# Fitting a nanobody to the acidic face of a START-like domain

The surface covered by this nanobody combined an acidic helix, loops rich in aspartate and glutamate, and a hydrophobic patch of aromatic and leucine side chains. It belonged to a START-like domain-containing protein from Spirosomataceae. All structures and outcomes here were computed, not measured in an assay.

Target sequence: MTKHKFVTEFPFKTSPKVLFNYINSAGGLQQWFANHVSIDSDQNYIFEWDETLHKATHVSRPGKSARFDFLDADEGNSLEFKLILGELDGSTYLRISDTSDNDDDDELQDLWEGLISDLKDIVGG

Starting nanobody: QVQLVESGGGLVQAGGSLRLSCVVSGSISKHATMGWYRQAPGKQRELVAAIRSSGKTKYVDSVKGRFTISKDNAKKTVYLQMNSLKPEDTADYFCNLNLGILNLNEVWGQGTQVTVSS

Predicted complex (target, then binder):
């Protein structure tokens, strides 16, 4: 089954530096994205949702992006956060790429809006 | 470990009603999607209804207008109200939880049998 790539963007008032910490660190991700986040000795991220652990490899471009490739048995799931400066309004945009078997874009948009609302409450917009 | 326990299945005459319940134990993400699936003998499991954390719902066409999914967050329970039941609705009904994003964390209940006699 071919994986589906879902892409969405959200504007933020906060600086790219502040926002990057929330997408590229265990402590930051733990505040909005997963119930618990840790990093193992091989520098893989360990995410916990619903009392289940998921391991992902991690690659970042400092100040620009963070990518996670999940190592679960259902291979090919990935997540990328990318910071984009809006030329017209000077806002920082967060681009999210969510690759998985879920091909319901309306559902995914709704779910990401909920998560991003939590993040905006933390970072002040 | 998160567990899902279904109840409310049984034998019912066509045109009748049943209400299924799914109780969640454990700690779950507030953004999880919950739903009901069903599987008739010899068929693949199919989505019946889902409810997102936002409250938005989704139904397979064959049950629209007859079935209603709802949830009670305080009781950590998801319901499926099934009205105007038809013999074609006969199946094992399974409660499901998933994160939705990245299609992770699928958790399934053991199922509850619904049999609709003509």
């Amino acid at each position: 089954m071919t994986k589906h790539k879902f892409v969405t963007e959200f504007p933020f008032k906060t600086s790219p530096k502040v926002l990057f910490n929330y997408i590229n660190s265990a402590g930051g991700l733990q505040q909005w994205f997963a119930n618990h986040v840790s990093i193992d000795s091989d520098q893989n991220y360990i995410f916990e949702w619903d009392e289940t652990l998921h391991k992902a490899t991690h690659v970042s471009r400092p100040g620009k992006s963070a990518r996670f490739d999940f190592l679960d048995a259902d291979e090919g799931n990935s997540l990328e956060f990318k910071l984009i400066l809006g030329e017209l309004d000077g806002s920082t945009y967060l681009r999210i790429s969510d690759t998985s078997d879920n091909d319901d874009d309306d559902e995914l948009q709704d779910l990401w809006e909920g998560l991003i609302s939590d993040l905006k409450d933390i970072v002040g917009g | 470990q998160v567990q899902l326990v279904e109840s409310g299945g049984g034998l019912v005459q066509a045109g009748g009603s049943l209400r299924l319940s799914c109780v969640v134990s454990g700690s779950i993400s507030k953004h999880a999607t919950m739903g009901w699936y069903r599987q008739a003998p010899g068929k693949q499991r199919e989505l019946v209804a889902a409810i997102r954390s936002s409250g938005k719902t989704k139904y397979v066409d064959s049950v629209k207008g007859r079935f209603t999914i709802s949830k009670d967050n305080a009781k950590k329970t998801v319901y499926l109200q099934m009205n105007s039941l038809k013999p074609e609705d006969t199946a094992d009904y399974f409660c499901n939880l998933n994160l939705g994003i990245l299609n992770l964390n699928e958790v399934w209940g053991q199922g509850t049998q619904v049999t609709v006699s003509s």

Numbering is sequential along each chain, with no antibody scheme. Each variant was built on, and compared with, the best design up to that point, called the working design.

## The binder's loops across the target face

The first variant combined S27N, S53Y, S54G and L99E. Binder Ser27 had a backbone hydrogen bond with target Glu51, Ser53 grazed target Leu111, Ser54 hydrogen-bonded to target Asp110, and Leu99 rested on target Trp49. Swapped into the starting design, these mutations severely impaired predicted binding. No reliable pose emerged. Putting a carboxylate against a tryptophan on an acidic surface was a plausible cause, but none of the mutations was isolated.

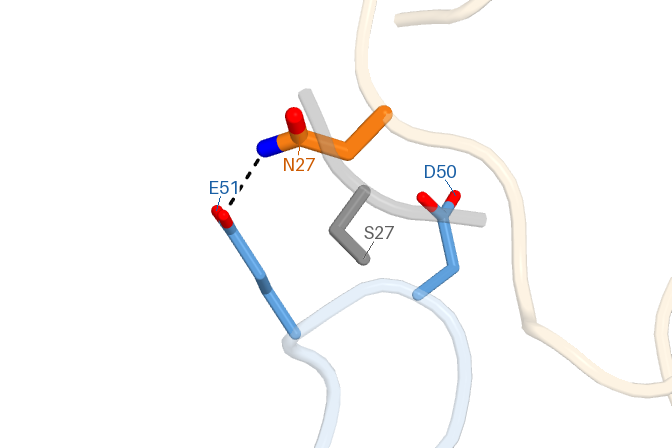
S27N near target Asp50 and Glu51, with the old side chain gray, the new one orange and target residues blue. Each close-up shows one of several predicted models, with close polar atoms joined by dashes; the text follows the consensus of the predictions, so the two can differ.

N98Y replaced a CDR3 asparagine that had no consistent target contact. Honestly, this mutant looked like an improvement in the prediction, and it became the working design. Tyr98 lay against target Glu107 and hydrogen-bonded to it, and binder Thr33 gained a bond to the same glutamate. The longer side chain probably bridged a gap that asparagine could not.

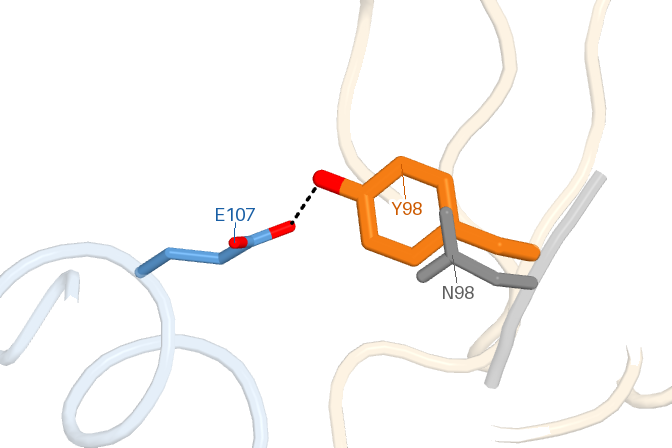
N98Y beside target Glu107.

S27G and L99P changed the serine at target Glu51 and the leucine on target Trp49. The computed verdict was a badly impaired binder. The complex could not be modelled with confidence, so there were no contacts to interpret. Glycine may have loosened CDR1, or proline may have distorted CDR3.

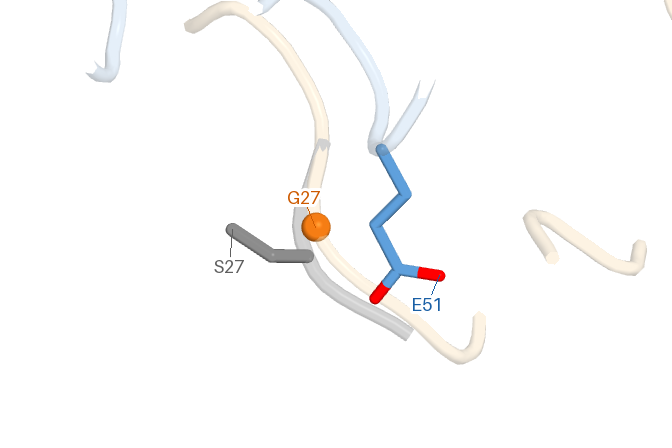
S27G beside target Glu51.

S27K, R52H, K58R and Y98H came together. Binder Ser27 had contacted target Glu51, Arg52 had salt bridges with target Asp106 and Asp110, Lys58 brushed target Asp104, and Tyr98 held target Glu107. In the modelled complex, this variant bound far less favorably than the working design.

His52 and Arg58 both engaged target Asp104, but the Arg52 salt bridges disappeared, and Lys27 and His98 hardly reached the target. The new contacts apparently could not offset losses in all three loops.

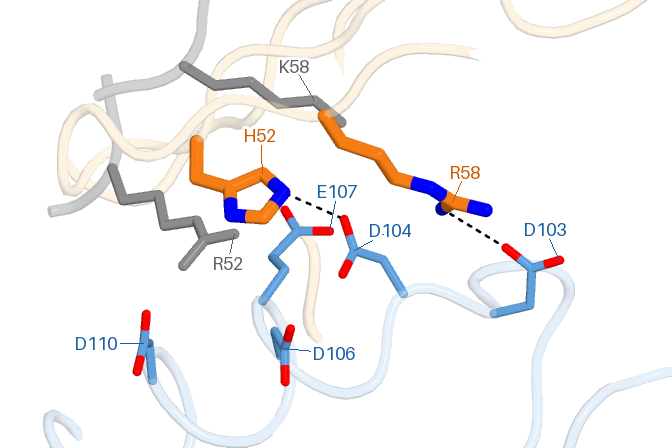
R52H and K58R among target Asp103, Asp104, Asp106, Glu107 and Asp110.

## The hydrophobic patch and the neighboring helix

L102F enlarged a CDR3 leucine that touched target Phe70 and made backbone hydrogen bonds with target Asn77 and Asp98. Taken on its own, it appeared neutral for predicted binding and was not kept. The ring spread across target Phe70, Asn77, Leu79 and Ser100, but the backbone bonds were lost, which may have cancelled the benefit.

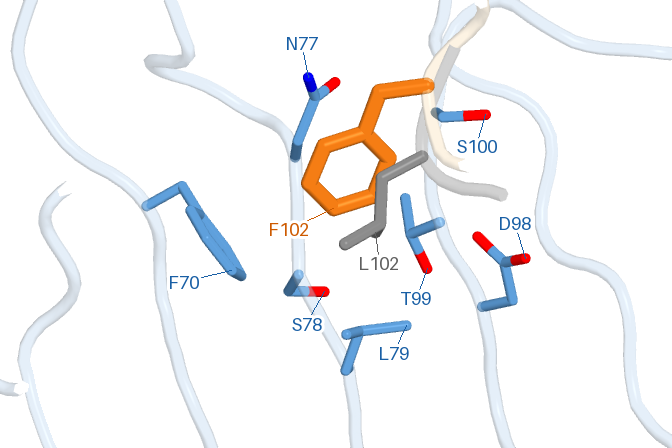
L102F with target residues including Phe70, Asn77, Leu79, Asp98 and Ser100.

T33R replaced the CDR1 threonine that hydrogen-bonded to target Glu107. With it, computed binding came out about equal to that of the working design, so threonine stayed. Arg33 formed a salt bridge with the glutamate while binder Tyr98 lost its hold there, suggesting that the two competed for one partner.

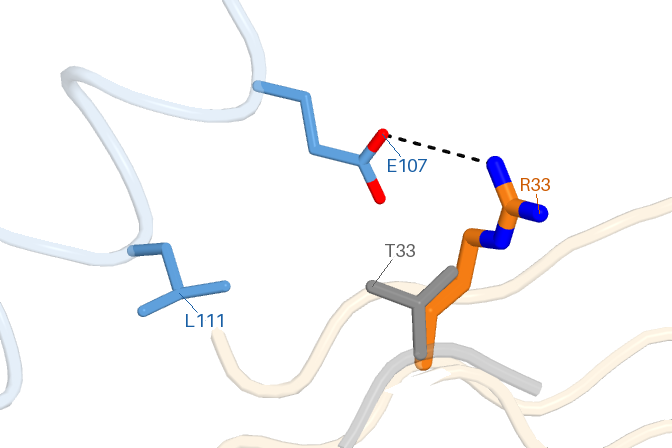
T33R near target Glu107 and Leu111.

I101L was then paired with L102F. Binder Ile101 had sat against target Phe33, Leu111, Trp112 and Leu115, and Leu102 against target Phe70. Introduced into the working design, the pair boosted predicted binding, and both were carried forward.

Leu101 contacted target Phe33 and Trp49, while Phe102 covered the same residues as it had alone. Since L102F had been neutral, the gain seemed to need I101L, either by itself or in combination. Moving the side-chain branch farther from the backbone may have let the loop settle better.

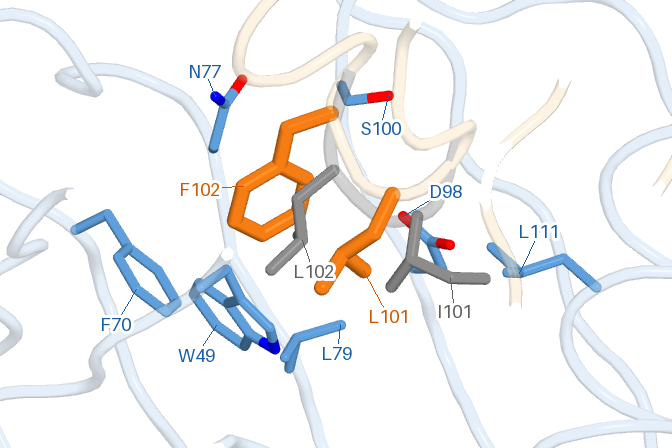
I101L and L102F with target residues including Trp49, Phe70, Leu79 and Leu111.

G100P altered a CDR3 glycine whose only contact was a backbone hydrogen bond with target Asn102. Frankly, the modelled mutant looked like a step forward, and it was kept. Pro100 preserved that bond and laid its ring against target Glu107 and Leu111. Proline also restricts backbone motion, so it may have steadied the loop in its bound shape.

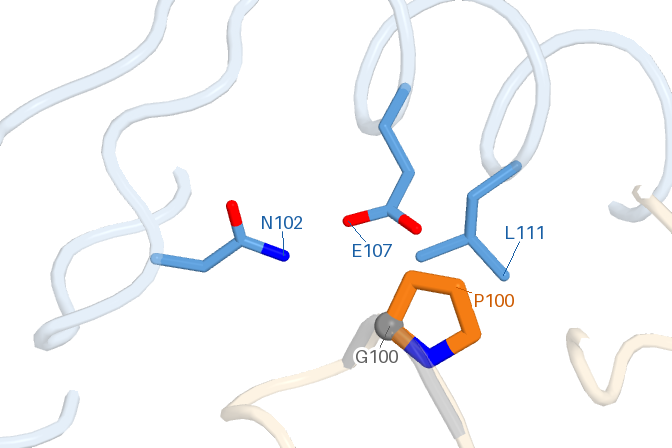
G100P with target Asn102, Glu107 and Leu111.

## The Asp50 loop and the acidic rim

G26Y and N105K changed a CDR1 glycine that skimmed target Glu51 and a CDR3 asparagine nestled against target Asp50. That asparagine hydrogen-bonded to target Thr52 and the backbone of target Trp49. The predicted verdict was a much poorer binder.

Tyr26 added no real contact, Lys105 merely leaned on target Thr52, and binder Ser27 let go of target Glu51. Lysine probably could not reproduce the short amide's hydrogen bonds despite its complementary charge, although the tyrosine may have contributed too.

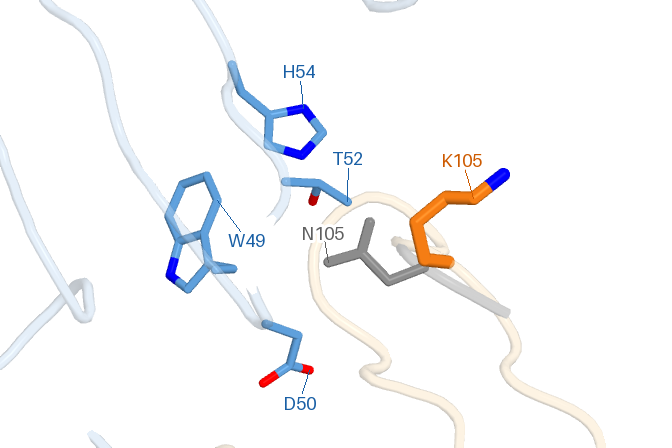
N105K among target Trp49, Asp50, Thr52 and His54.

I28T, S29N and A32D in CDR1 arrived with K56R in CDR2. Binder Ile28 had grazed target Asp50, Ser29 had a backbone bond with it, Ala32 had no stable partner, and Lys56 formed a salt bridge with target Asp110. In the computed complex, the variant bound more favorably than the working design, and all four mutations were adopted.

Thr28 gained a backbone hydrogen bond with target Asn35. Asn29 also bonded to that residue and touched target Trp49, while Arg56 paired with target Asp106. The wider CDR1 footprint plausibly helped, even though binder Asp32 now sat near the like charge of target Asp50.

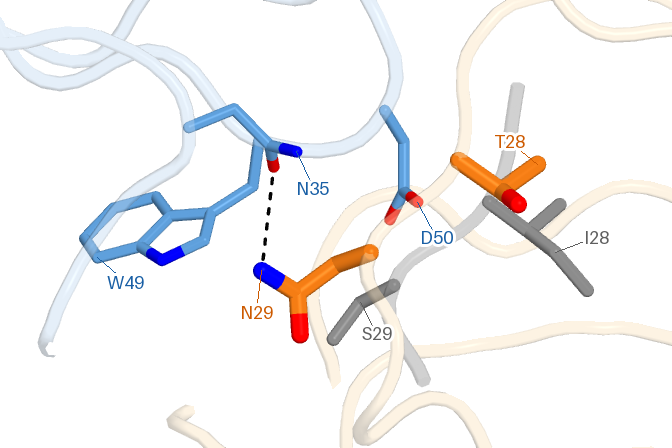
I28T and S29N near target Asn35, Trp49 and Asp50.

R56D reversed the charge of the CDR2 residue paired with target Asp106. By itself, it appeared to leave predicted binding unchanged, and Arg56 stayed. Asp56 lay close to target Asp110, and binder Arg52 lost its salt bridge there. The contacts did not explain this tolerance, though water often screens exposed charges.

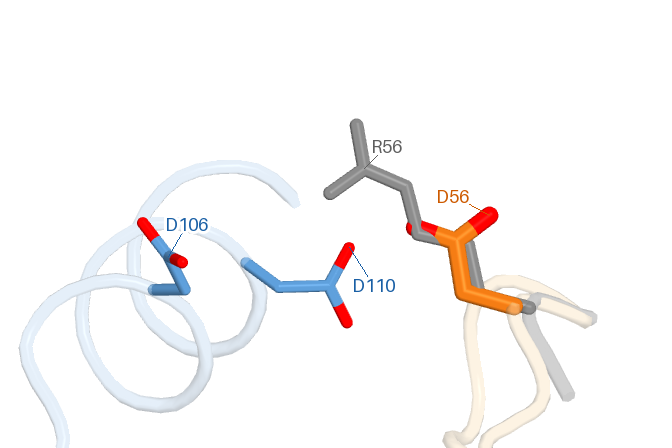
R56D near target Asp106 and Asp110.

N29S, K30Y, D32N and R56N formed the next variant. Binder Asn29 had contacted target Asn35, Trp49 and Asp50, and Asp32 also lay near target Asp50. Binder Lys30 and Arg56 had salt bridges with target Asp118 and Asp106, respectively. With these mutations, modelled binding came out weaker than for the working design.

Asn32 and Asn56 hydrogen-bonded to target Asp50 and Asp110, respectively, but Ser29 retained only its backbone bond and Tyr30 found no lasting partner. Given the tolerance at binder position 56, the losses at 29 and 30 were the likelier causes.

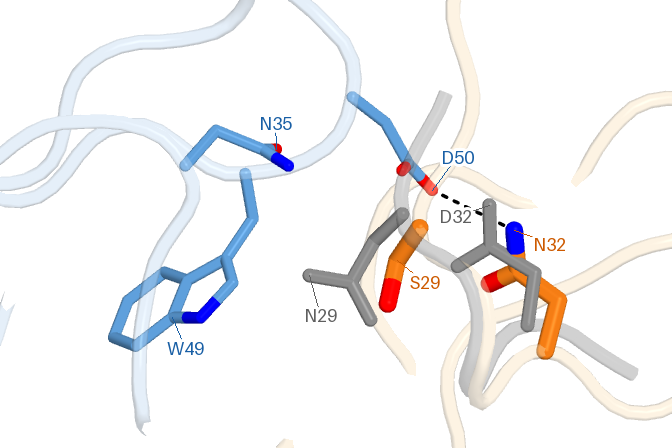
N29S and D32N with target Asn35, Trp49 and Asp50.

## The aromatic contacts and the CDR2 edge

S27Y, N29S, R52K and F102L spanned all three binder loops. Ser27 had engaged target Glu51, Asn29 target Asn35 and Trp49, Arg52 target Glu107 and Asp110, and Phe102 the patch around target Phe70. Placed in the working design, the set sharply reduced predicted binding.

Tyr27 kept the backbone bond, but Ser29 lost both of those partners, Lys52 made no salt bridge, and Leu102 gave up target Ser78 and Ser100 while reaching target Trp49. Several losses may have added up.

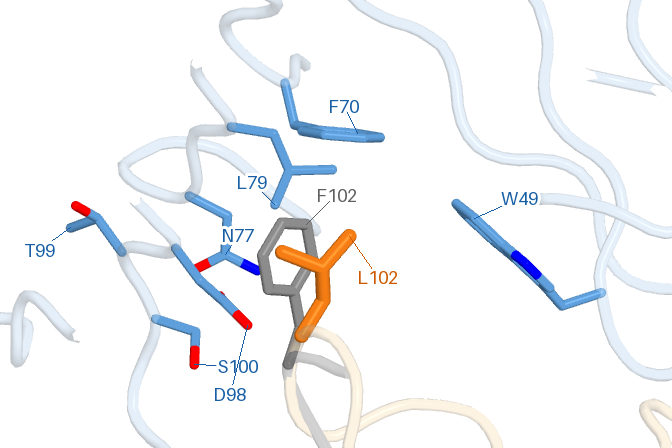
F102L with target residues including Trp49, Phe70, Asn77, Leu79 and Ser100.

Y98H shortened the CDR3 aromatic residue that lay against target Glu107 and hydrogen-bonded to it. Honestly, the prediction made this mutant look like a step backward. His98 retained both interactions, so local contacts did not explain the drop. Binder Ser27 and Asn29 lost hydrogen bonds with target Glu51 and Asn35, respectively, hinting that the smaller ring shifted how the nanobody sat.

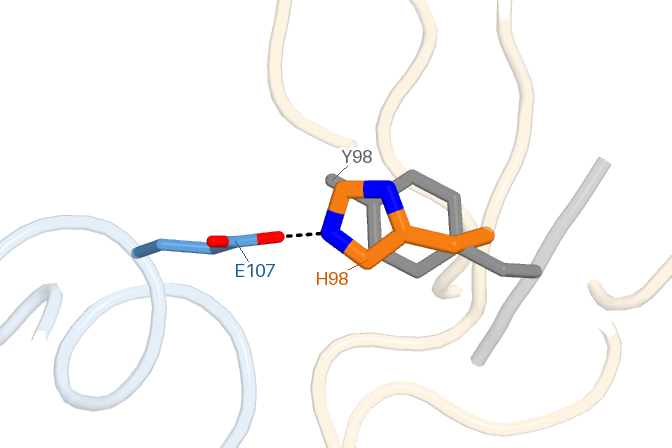
Y98H beside target Glu107.

R52S and R56K replaced the CDR2 arginines paired with target Asp110 and Asp106, respectively. The computed verdict was an equivalent binder, and neither mutation was retained. Ser52 hydrogen-bonded to target Asp110, Lys56 scarcely reached target Asp106, and binder Lys58 gained a salt bridge with target Asp104. This edge seemed able to trade one polar contact for another.

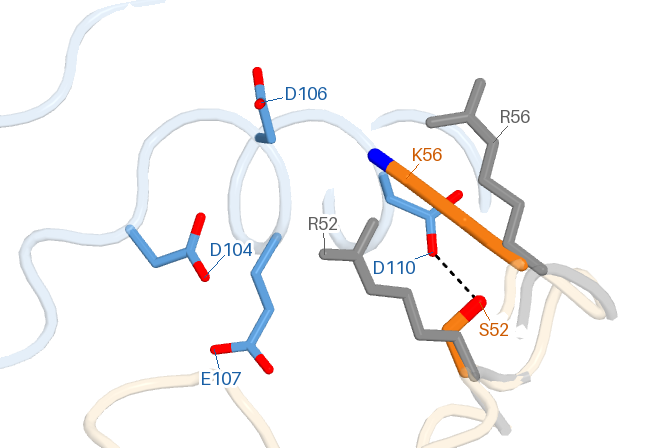
R52S and R56K among target Asp104, Asp106, Glu107 and Asp110.

K58R changed a CDR2 lysine that only brushed target Asp104. In the modelled complex, the variant bound about as favorably as the working design and was not adopted. Arg58 made the same glancing contact, consistent with a peripheral position.

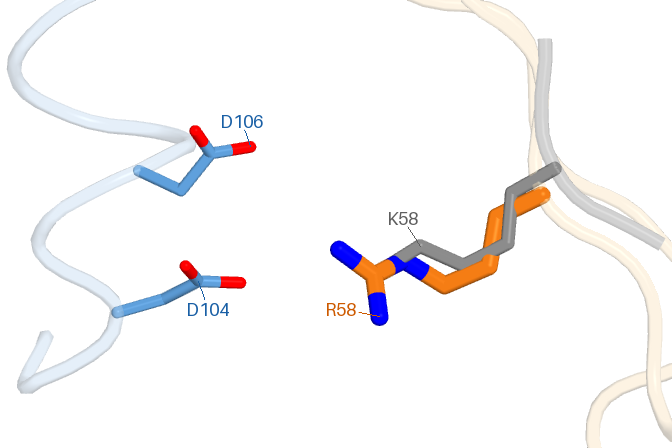
K58R near target Asp104 and Asp106.

## The interface as a whole

The best design carried I28T, S29N, A32D, K56R, N98Y, G100P, I101L and L102F. It was predicted to bind far better than the starting nanobody, with a confidently modelled interface.

Final sequence: QVQLVESGGGLVQAGGSLRLSCVVSGSTNKHDTMGWYRQAPGKQRELVAAIRSSGRTKYVDSVKGRFTISKDNAKKTVYLQMNSLKPEDTADYFCNLYLPLFNLNEVWGQGTQVTVSS

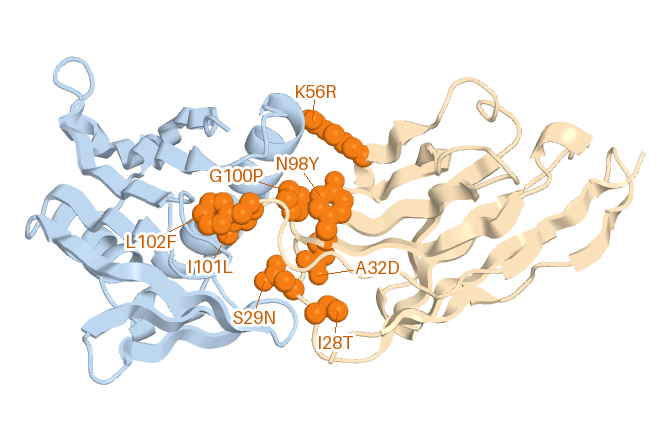
The final complex, with the target pale blue, the binder pale orange and side chains that differ from the start as orange spheres.

The predictions favored a largely hydrophobic CDR3: Tyr98 at target Glu107, Pro100 against the helix, and Leu101 with Phe102 over target Phe33, Trp49, Phe70 and Leu79. Binder Leu99 and Leu104 also covered target Trp49.

Around that core, the favored design used short polar side chains. Binder Ser27, Thr28, Asn29 and Asn105 met target Asn35 and the Asp50 loop, while binder Lys30 and His31 held target Asp118. CDR2 was more permissive, and positive charge at binder positions 52 and 56 did not appear essential at either one.

The predictions argued against histidine at binder position 98 and against assuming that an extra positive charge would help on this acidic target. They also favored leaving binder Ser27, Leu99 and Asn105 alone, since every variant that changed one of them fared far worse, although always alongside other mutations.